# Mutating a nanobody against a TfoX N-terminal domain-containing protein

The nanobody covers a largely helical surface on a TfoX N-terminal domain-containing protein from Microbacterium, where nonpolar side chains lie among acidic ones, next to a strand and several loops. All structures and binding outcomes described here come from computation, and none has been measured.

Target sequence: MAYNPDLADRVRAIIGEPVEERRMMGSLAFCVNGRIAVGVSGDEAFFPVGGGAALDVALTRGAHRLTMPGGRSAPFAALTDPPDDVLADWIAEALERLSGR

Starting nanobody: ELQLVESGGGLVQAGGSLTVSCAASGRGGIILGMGWSRQAPGKERELVAGIRVGGRRDYADSVKGRFTISRDNAKNTLYLQMNSLKPEDTAMYYCAAKVIKLGGGSNPEKYDYWGQGTQVTVSG

In silico complex, binder last:
Amino acid sequence: MAYNPDLADRVRAIIGEPVEERRMMGSLAFCVNGRIAVGVSGDEAFFPVGGGAALDVALTRGAHRLTMPGGRSAPFAALTDPPDDVLADWIAEALERLSGR
Amino acid sequence: ELQLVESGGGLVQAGGSLTVSCAASGRGGIILGMGWSRQAPGKERELVAGIRVGGRRDYADSVKGRFTISRDNAKNTLYLQMNSLKPEDTAMYYCAAKVIKLGGGSNPEKYDYWGQGTQVTVSG
């Protein structure tokens, strides 16, 4: 599965500083100190939000589960082609979750 | 380092309007959001208004409908338009920014940056 390069460019522009990018089974992950902040798979932006209650909160905010081939589910919330303001808020929250943890 | 400099404070009559500004300069990392807090003499500092990087705005109940926060990204300047001012709005107004630095440590770190404040005094 490939990722939408226009969506990846939007993520890159919102971050605004160079970060490590990793290709992962057709997806592109934007990493900070080896941890995924946000990724792009197809037309979806995906975010590591943790399992359980954190994922449930993400779902109530309009995200859906990221489903991997083989039915494997990581604790990722996904948004299909979100507008820039939504994408920016979710990226900012992801970076905040990585800080000082 | 990110630097924040407020301006535009002054004396204004009750019912009047005033805009305060906060110029941001320097390098501070990724700005998650900016906002205004205020502190009246003898009182605790309180959050007045905030704007997140995605544009979502939040206001204290005491200022909703009277104050408008905005940001001009091209000028790197934060504004607070204050209308229908009341004597209880009298305070030192502080600009703040929440920042993530990605720097060379093992984890990104959050930083809060504050300006030195601008005085707003509402007479009447």
């Amino acid at each position: 599965m490939a990722y939408n390069p226009d969506l990846a460019d939007r993520v890159r522009a919102i971050i605004g500083e160079p970060v490590e990018e990793r290709r992962m089974m057709g997806s592109l992950a934007f990493c900070v100190n080896g941890r995924i902040a946000v990724g792009v798979s197809g037309d979806e932006a995906f975010f590591p939000v943790g399992g359980g209650a954190a994922l449930d909160v993400a779902l109530t905010r309009g995200a859906h589960r990221l489903t991997m081939p083989g039915g494997r589910s990581a604790p990722f919330a996904a948004l299909t082609d979100p507008p820039d303001d939504v994408l920016a808020d979710w990226i900012a929250e992801a970076l905040e979750r990585l800080s000082g943890r | 380092e990110l630097q924040l400099v407020e301006s535009g404070g002054g004396l204004v009559q009750a019912g009047g309007s005033l805009t305060v500004s906060c110029a941001a300069s320097g390098r501070g990392g990724i700005i998650l959001g900016m906002g205004w807090s205020r502190q009246a003499p003898g009182k605790e500092r309180e959050l007045v208004a905030g704007i997140r990087v995605g544009g979502r705005r939040d206001y204290a109940d005491s200022v909703k409908g009277r104050f408008t926060i905005s940001r001009d990204n091209a000028k790197n300047t934060l504004y607070l338009q204050m209308n229908s001012l009341k004597p209880e709005d009298t305070a030192m107004y502080y600009c703040a920014a929440k920042v993530i630095k990605l720097g060379g440590g093992s984890n990104p770190e959050k930083y809060d940056y504050w300006g030195q404040g601008t005085q707003v005094t509402v007479s009447g």

Numbering runs sequentially along each chain rather than by an antibody scheme. Residues belong to the nanobody, whose binding loops are CDR1, CDR2 and CDR3, unless marked as the target's. Each mutant is made from, and compared with, the best design so far.

Mutant 1. Gly29 goes to Lys and Ile30 to Arg in CDR1, and Lys110 to Asn in CDR3. Gly29 grazes target Glu17, Ile30 lies against target Glu17 and Leu95, and Lys110 meets target Ser99. Predicted affinity falls sharply. No reliable binding position emerges, perhaps because charged arginine suits the leucine contact poorly.

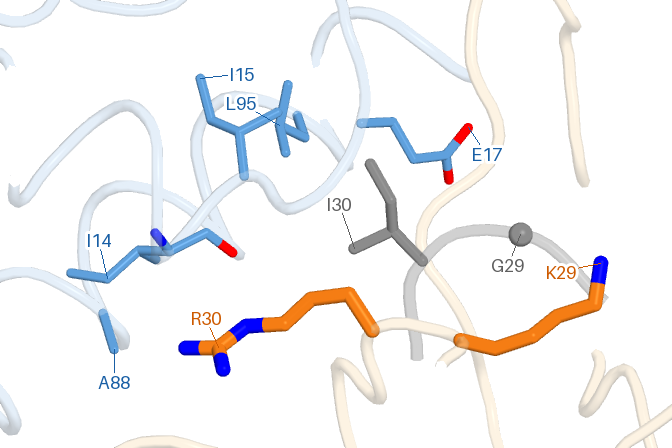
Ile30 to Arg and Gly29 to Lys near target Glu17 and Leu95, with old side chains gray, new ones orange and target residues blue. These views use one predicted model apiece and draw its polar contacts as dashes; only those that persist from model to model count as bonds in the text.

Mutant 2. CDR3 changes Gly105 to Asp, Asn107 to Asp and Pro108 to Glu. The Gly105 backbone hydrogen-bonds to target Asn33, which Asn107 brushes, and Pro108 rests on target Val32, Leu98 and Ser99. Computed binding goes down. The nanobody shifts, and positions 105 and 108 lose steady contact. Added carboxylates probably suit this acidic, partly nonpolar surface badly.

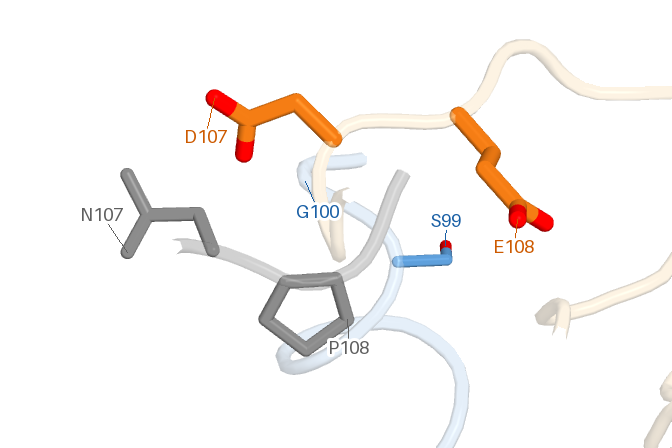
Pro108 to Glu and Asn107 to Asp near target Ser99 and Gly100, with the old binder overlaid on the new pose.

Mutant 3. Arg52 goes to Tyr and Gly54 to Leu in CDR2, along with Pro108 to Trp. The first two hold target Asp89, by a salt bridge and a backbone hydrogen bond respectively. The set is predicted to be deleterious. In a shifted pose, Leu54 gains contacts and Trp108 reaches target Ile15 and Leu95, but Tyr52 has no steady partner. The new packing may not repay the lost salt bridge.

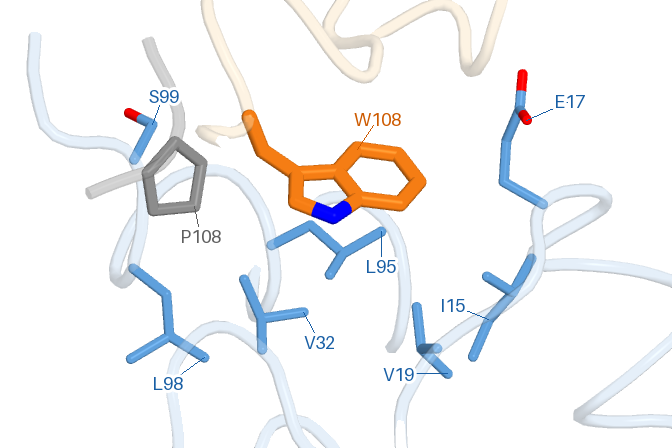
Pro108 to Trp, with target Ile15, Val32, Leu95 and Leu98.

Mutant 4. The mutations are Ile30 to Phe, Asn107 to Pro and Lys110 to Arg. Ile30 touches target Glu17 and Leu95, Lys110 touches target Ser99, and Asn107 makes only glancing contact. Predicted affinity rises greatly, and all three are carried forward. Phe30 nestles among target Ile14, Ile15, Ile91, Ala92 and Leu95, Arg110 forms a salt bridge with target Glu96, and Pro107 stays peripheral. Nonpolar burial and charge pairing both plausibly contribute, though neither is tested alone.

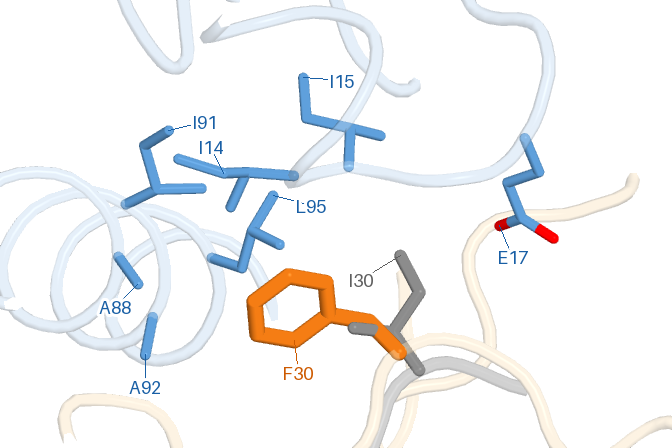
Ile30 to Phe, with target Ile14, Ile15, Ile91, Ala92 and Leu95.

Mutant 5. Gly29 goes to Asn and, in CDR3, Ile100 to Tyr and Ser106 to His. Ile100 leans on target Glu96, while Gly29 and Ser106 skim target Glu17 and Asn33 respectively. These changes are expected to hurt badly. The nanobody docks differently, with Tyr100 and His106 hydrogen-bonding to target Asp89, which suggests that the larger side chains fit the earlier arrangement poorly.

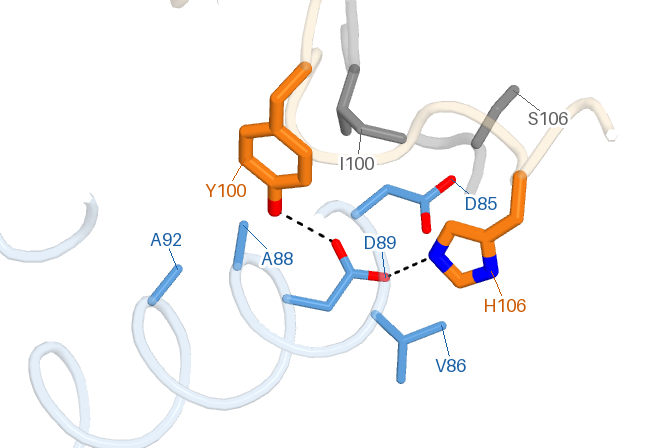
Ile100 to Tyr and Ser106 to His near target Asp85 and Asp89, with the old binder overlaid on the new pose.

Mutant 6. Arg52 goes to Ile, Gly54 to Asp and Arg110 to Asn. Arg52 pairs with target Asp89 and Glu93, Gly54 bonds to that same aspartate, and Arg110 pairs with target Glu96. Computed binding drops steeply, and no dependable pose is found. Removing two positive charges and adding a negative one likely spoils the match with the acidic helix.

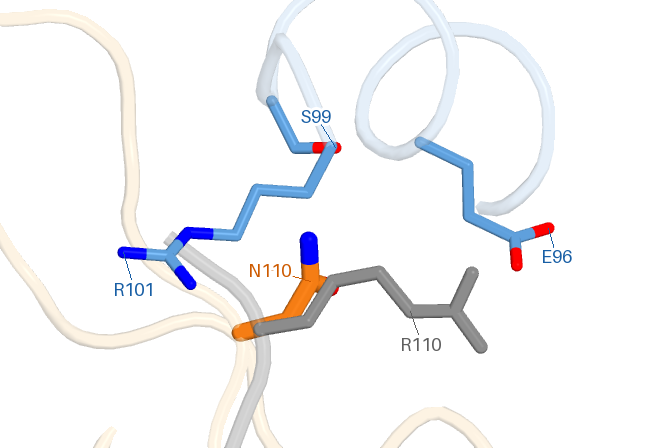
Arg110 to Asn near target Glu96 and Ser99, overlaid on the earlier pose.

Mutant 7. This combines Val53 to Ala, Leu102 to Ile and Gly105 to Ala. Val53 contacts target Ala88, Leu102 covers target Glu17, Val32 and Leu95, and Gly105 grazes target Asn33. The combination is predicted to be strongly deleterious. The nanobody cannot be placed with confidence, and the contacts do not explain so large an effect from such conservative changes.

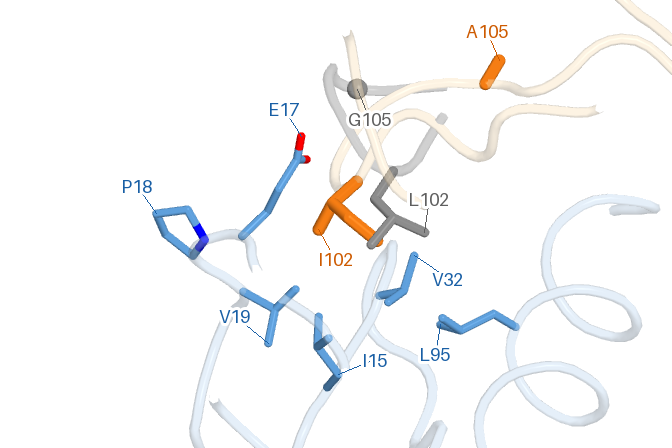
Leu102 to Ile and Gly105 to Ala, with target Glu17, Val32 and Leu95.

Mutant 8. Phe30 goes to Leu, Gly54 to His and Arg56 to Lys. Phe30 occupies the nonpolar patch around target Ile15, while the Gly54 backbone and Arg56 side chain engage target Asp89. Predicted affinity falls a long way, with no convincing pose. Leucine may fill the patch less fully, or histidine may crowd CDR2.

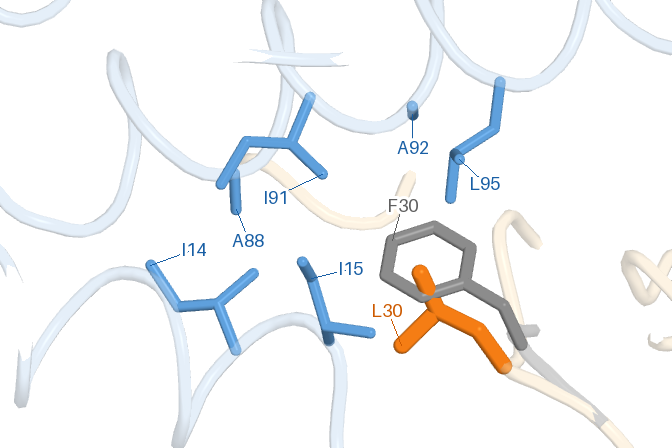
Phe30 to Leu near target Ile15, Ile91 and Leu95, overlaid on the earlier pose.

Mutant 9. Phe30 to Val accompanies Ile100 to Phe and Pro108 to Ile. The old residues touch, in turn, the nonpolar patch, target Glu96, and target Val32, Leu98 and Ser99. The result is predicted to be roughly neutral, and it is not kept. In a different pose, Ile108 loses contact while Phe100 lies on target Ile15, Val19, Val32 and Leu95. One aromatic ring may be compensating for the loss of another.

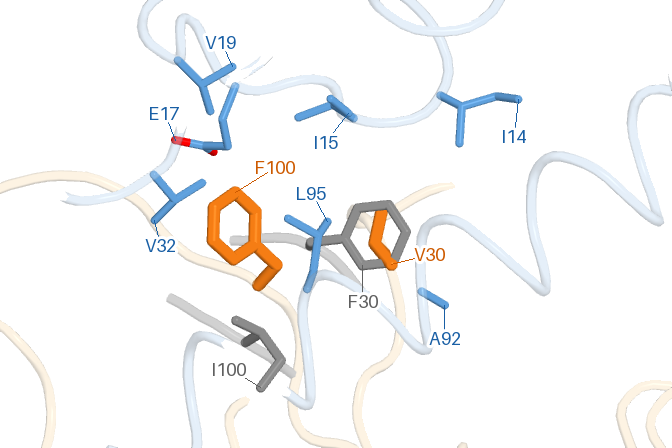
Phe30 to Val and Ile100 to Phe, with target Ile15, Val19, Val32 and Leu95.

Mutant 10. Ile31 goes to Thr and Leu32 to Val in CDR1, and Glu109 to Ile in CDR3. Ile31 has no steady partner, Leu32 meets target Ala92 and Glu96, and Glu109 brushes target Ser99. Computed binding goes up, making this the best design so far. These positions keep the same contacts, so the cause is unclear, although shedding a negative charge near an acidic surface may help.

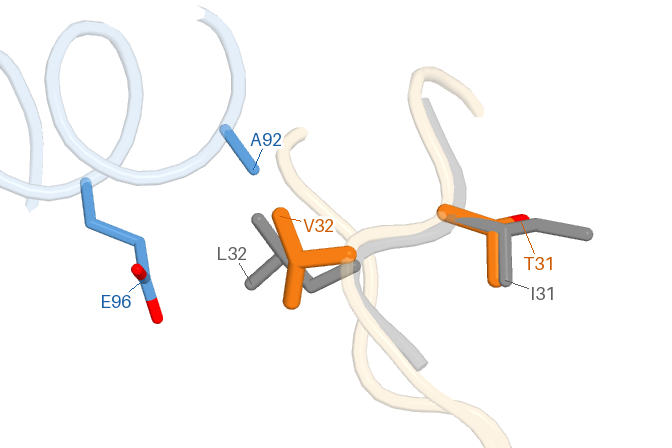
Leu32 to Val and Ile31 to Thr, with target Ala92 and Glu96.

Mutant 11. Nanobody Val32 goes to Phe, Val53 to Tyr and Pro108 to Gln. The valines face target Ala92 and Ala88 respectively, and the proline sits on target Val32, Leu98 and Ser99. A large fall in predicted affinity follows, without a reliable pose. Aromatic rings may be too bulky so close to the helix, and glutamine may forfeit the proline's packing.

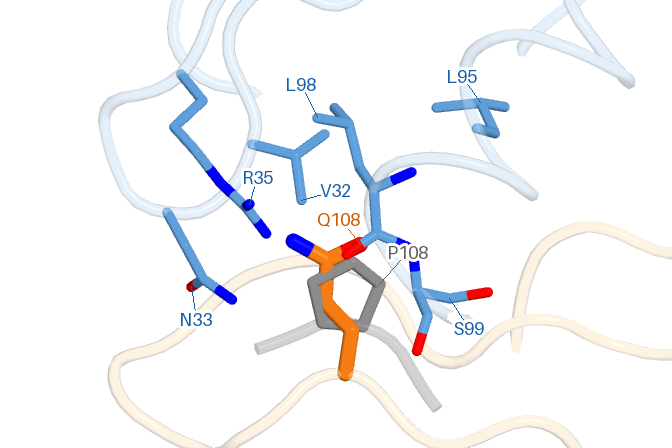
Pro108 to Gln, with target Val32, Leu98 and Ser99.

Mutant 12. The mutations are Arg52 to Lys, Gly54 to Pro and Ile109 to Lys. Arg52 now pairs with target Glu96, Gly54 bonds to target Asp89, and Ile109 skims target Ser99. Together they are expected to hurt severely, and the binding position becomes uncertain. Proline has no backbone amide hydrogen to donate, which could cost the bond to the aspartate.

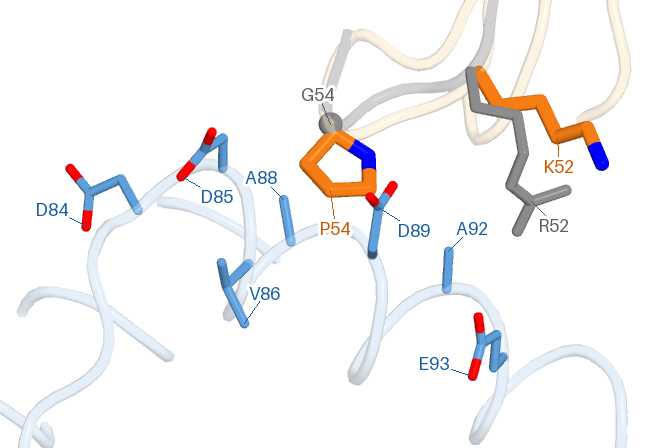
Gly54 to Pro and Arg52 to Lys near target Asp89 and Glu93, overlaid on the earlier pose.

Mutant 13. Nanobody Val32 returns to Leu and Ile109 to Glu, while Pro107 goes to Ser. The valine contacts target Ala92 and Glu96, and the other two hardly reach the target. Computed binding goes far down, leaving no trustworthy pose. Mutant 4 docks with both Leu32 and Glu109, so losing proline's stiffening of CDR3 may be part of the cause.

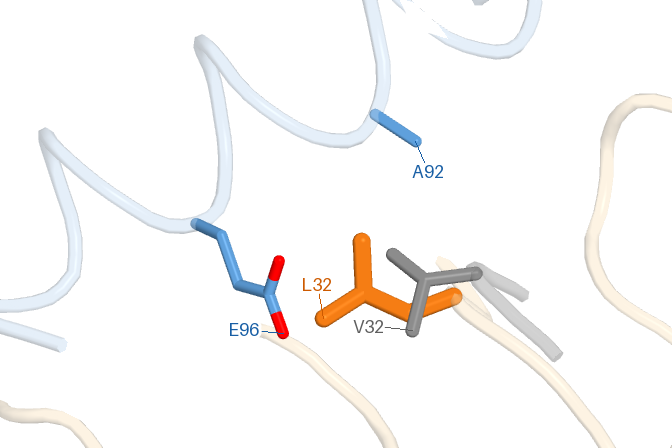
Nanobody Val32 to Leu, with target Ala92 and Glu96.

Mutant 14. Phe30 goes to Gly, Gly54 to Ser and Ser106 to Leu. Phe30 fills the nonpolar patch, Gly54 bonds to target Asp89, and Ser106 grazes target Asn33. Predicted affinity falls heavily. No clear pose results, plausibly because glycine leaves the patch uncovered, though the other mutations may contribute.

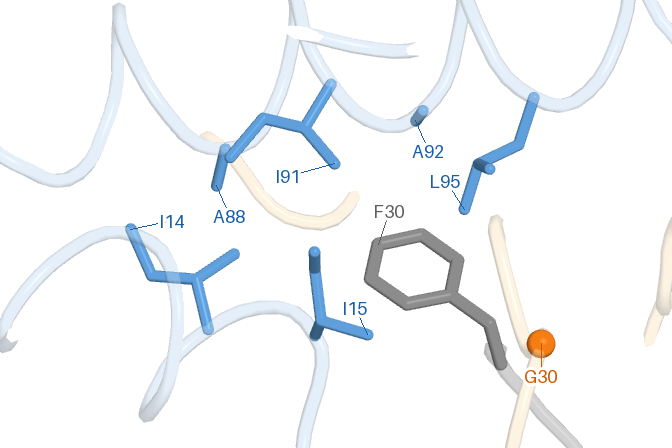
Phe30 to Gly near target Ile14, Ile15 and Leu95, overlaid on the earlier pose.

Mutant 15. Arg52 to His comes with Gly104 to Asn and Gly105 to Thr. Arg52 forms a salt bridge with target Glu96, and both glycines lightly touch target Asn33. This mutant is predicted to be deleterious. His52 hydrogen-bonds to target Asp89, and nanobody Val32 and Leu102 lose some packing. A shorter, mostly uncharged histidine probably cannot replace the ion pair.

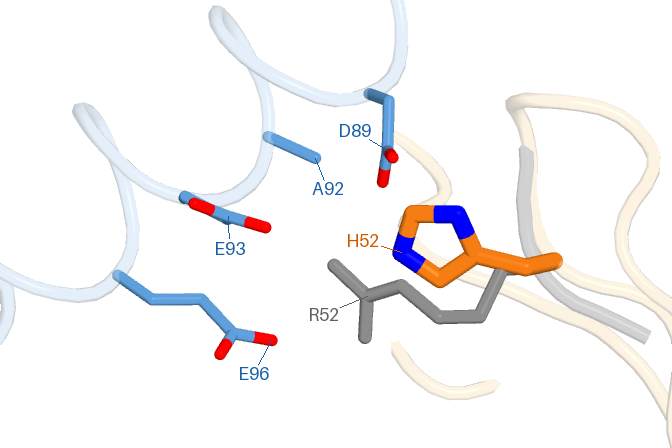
Arg52 to His, with target Asp89, Glu93 and Glu96.

Mutant 16. Thr31 goes to Ile, Lys101 to Arg and Leu102 to Val. Only Leu102 has steady contacts, with target Glu17 and Val32. Computed binding declines. Arg101 nevertheless gains a salt bridge to target Glu17 and Val102 adds contacts, while Ile100 leaves target Ser99. These changes do not readily explain the decline.

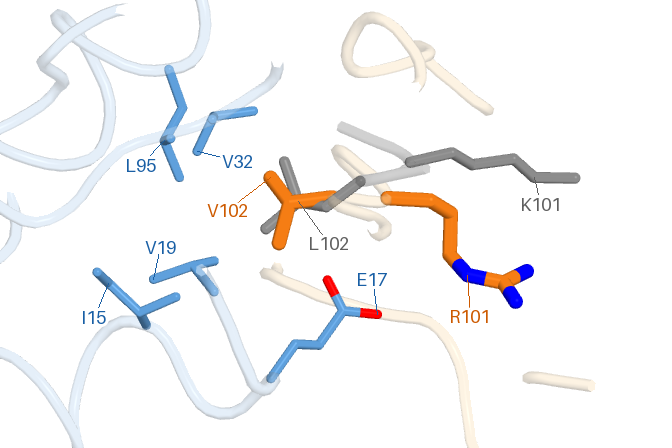
Leu102 to Val and Lys101 to Arg, with target Glu17, Val19 and Val32.

The best design overall is mutant 10, which carries Ile30 to Phe, Ile31 to Thr, Leu32 to Val, Asn107 to Pro, Glu109 to Ile and Lys110 to Arg. Its predicted binding is far better than the starting design's, and its interface is modelled with moderate confidence.

Final nanobody: ELQLVESGGGLVQAGGSLTVSCAASGRGGFTVGMGWSRQAPGKERELVAGIRVGGRRDYADSVKGRFTISRDNAKNTLYLQMNSLKPEDTAMYYCAAKVIKLGGGSPPIRYDYWGQGTQVTVSG

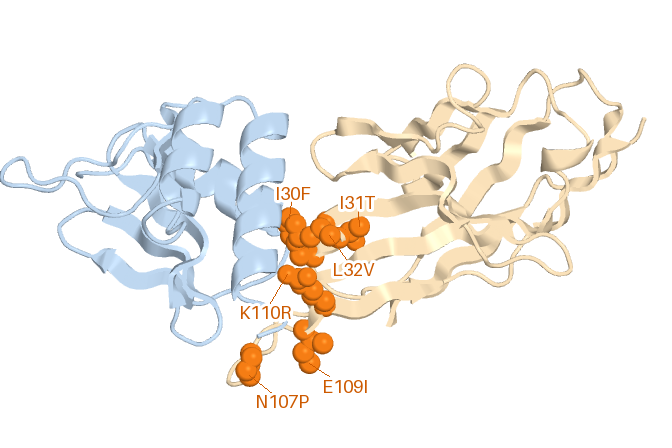
The final complex, with the target pale blue, the binder pale orange and side chains that differ from the start as orange spheres.

The predictions favor nonpolar packing flanked by positive charge, although each preference is inferred from mutations made in groups. CDR1 does best with an aromatic Phe30 on the patch around target Ile15 and Leu95, and a compact Val32 against target Ala92. In CDR2, the favored arrangement pairs Arg52 with a target carboxylate, sets Val53 on target Ala88, and keeps Gly54 for its backbone bond to target Asp89. CDR3 supplies nonpolar Ile100, Leu102 and Pro108 around target Val32, Leu95 and Leu98, possibly braced by Pro107, while Arg110 hydrogen-bonds to target Ser99 and the backbone of target Glu96. The predictions argue against adding acidic residues, replacing Arg52, Gly54 or Leu102, putting charge or glycine at position 30, and putting a polar side chain at position 108.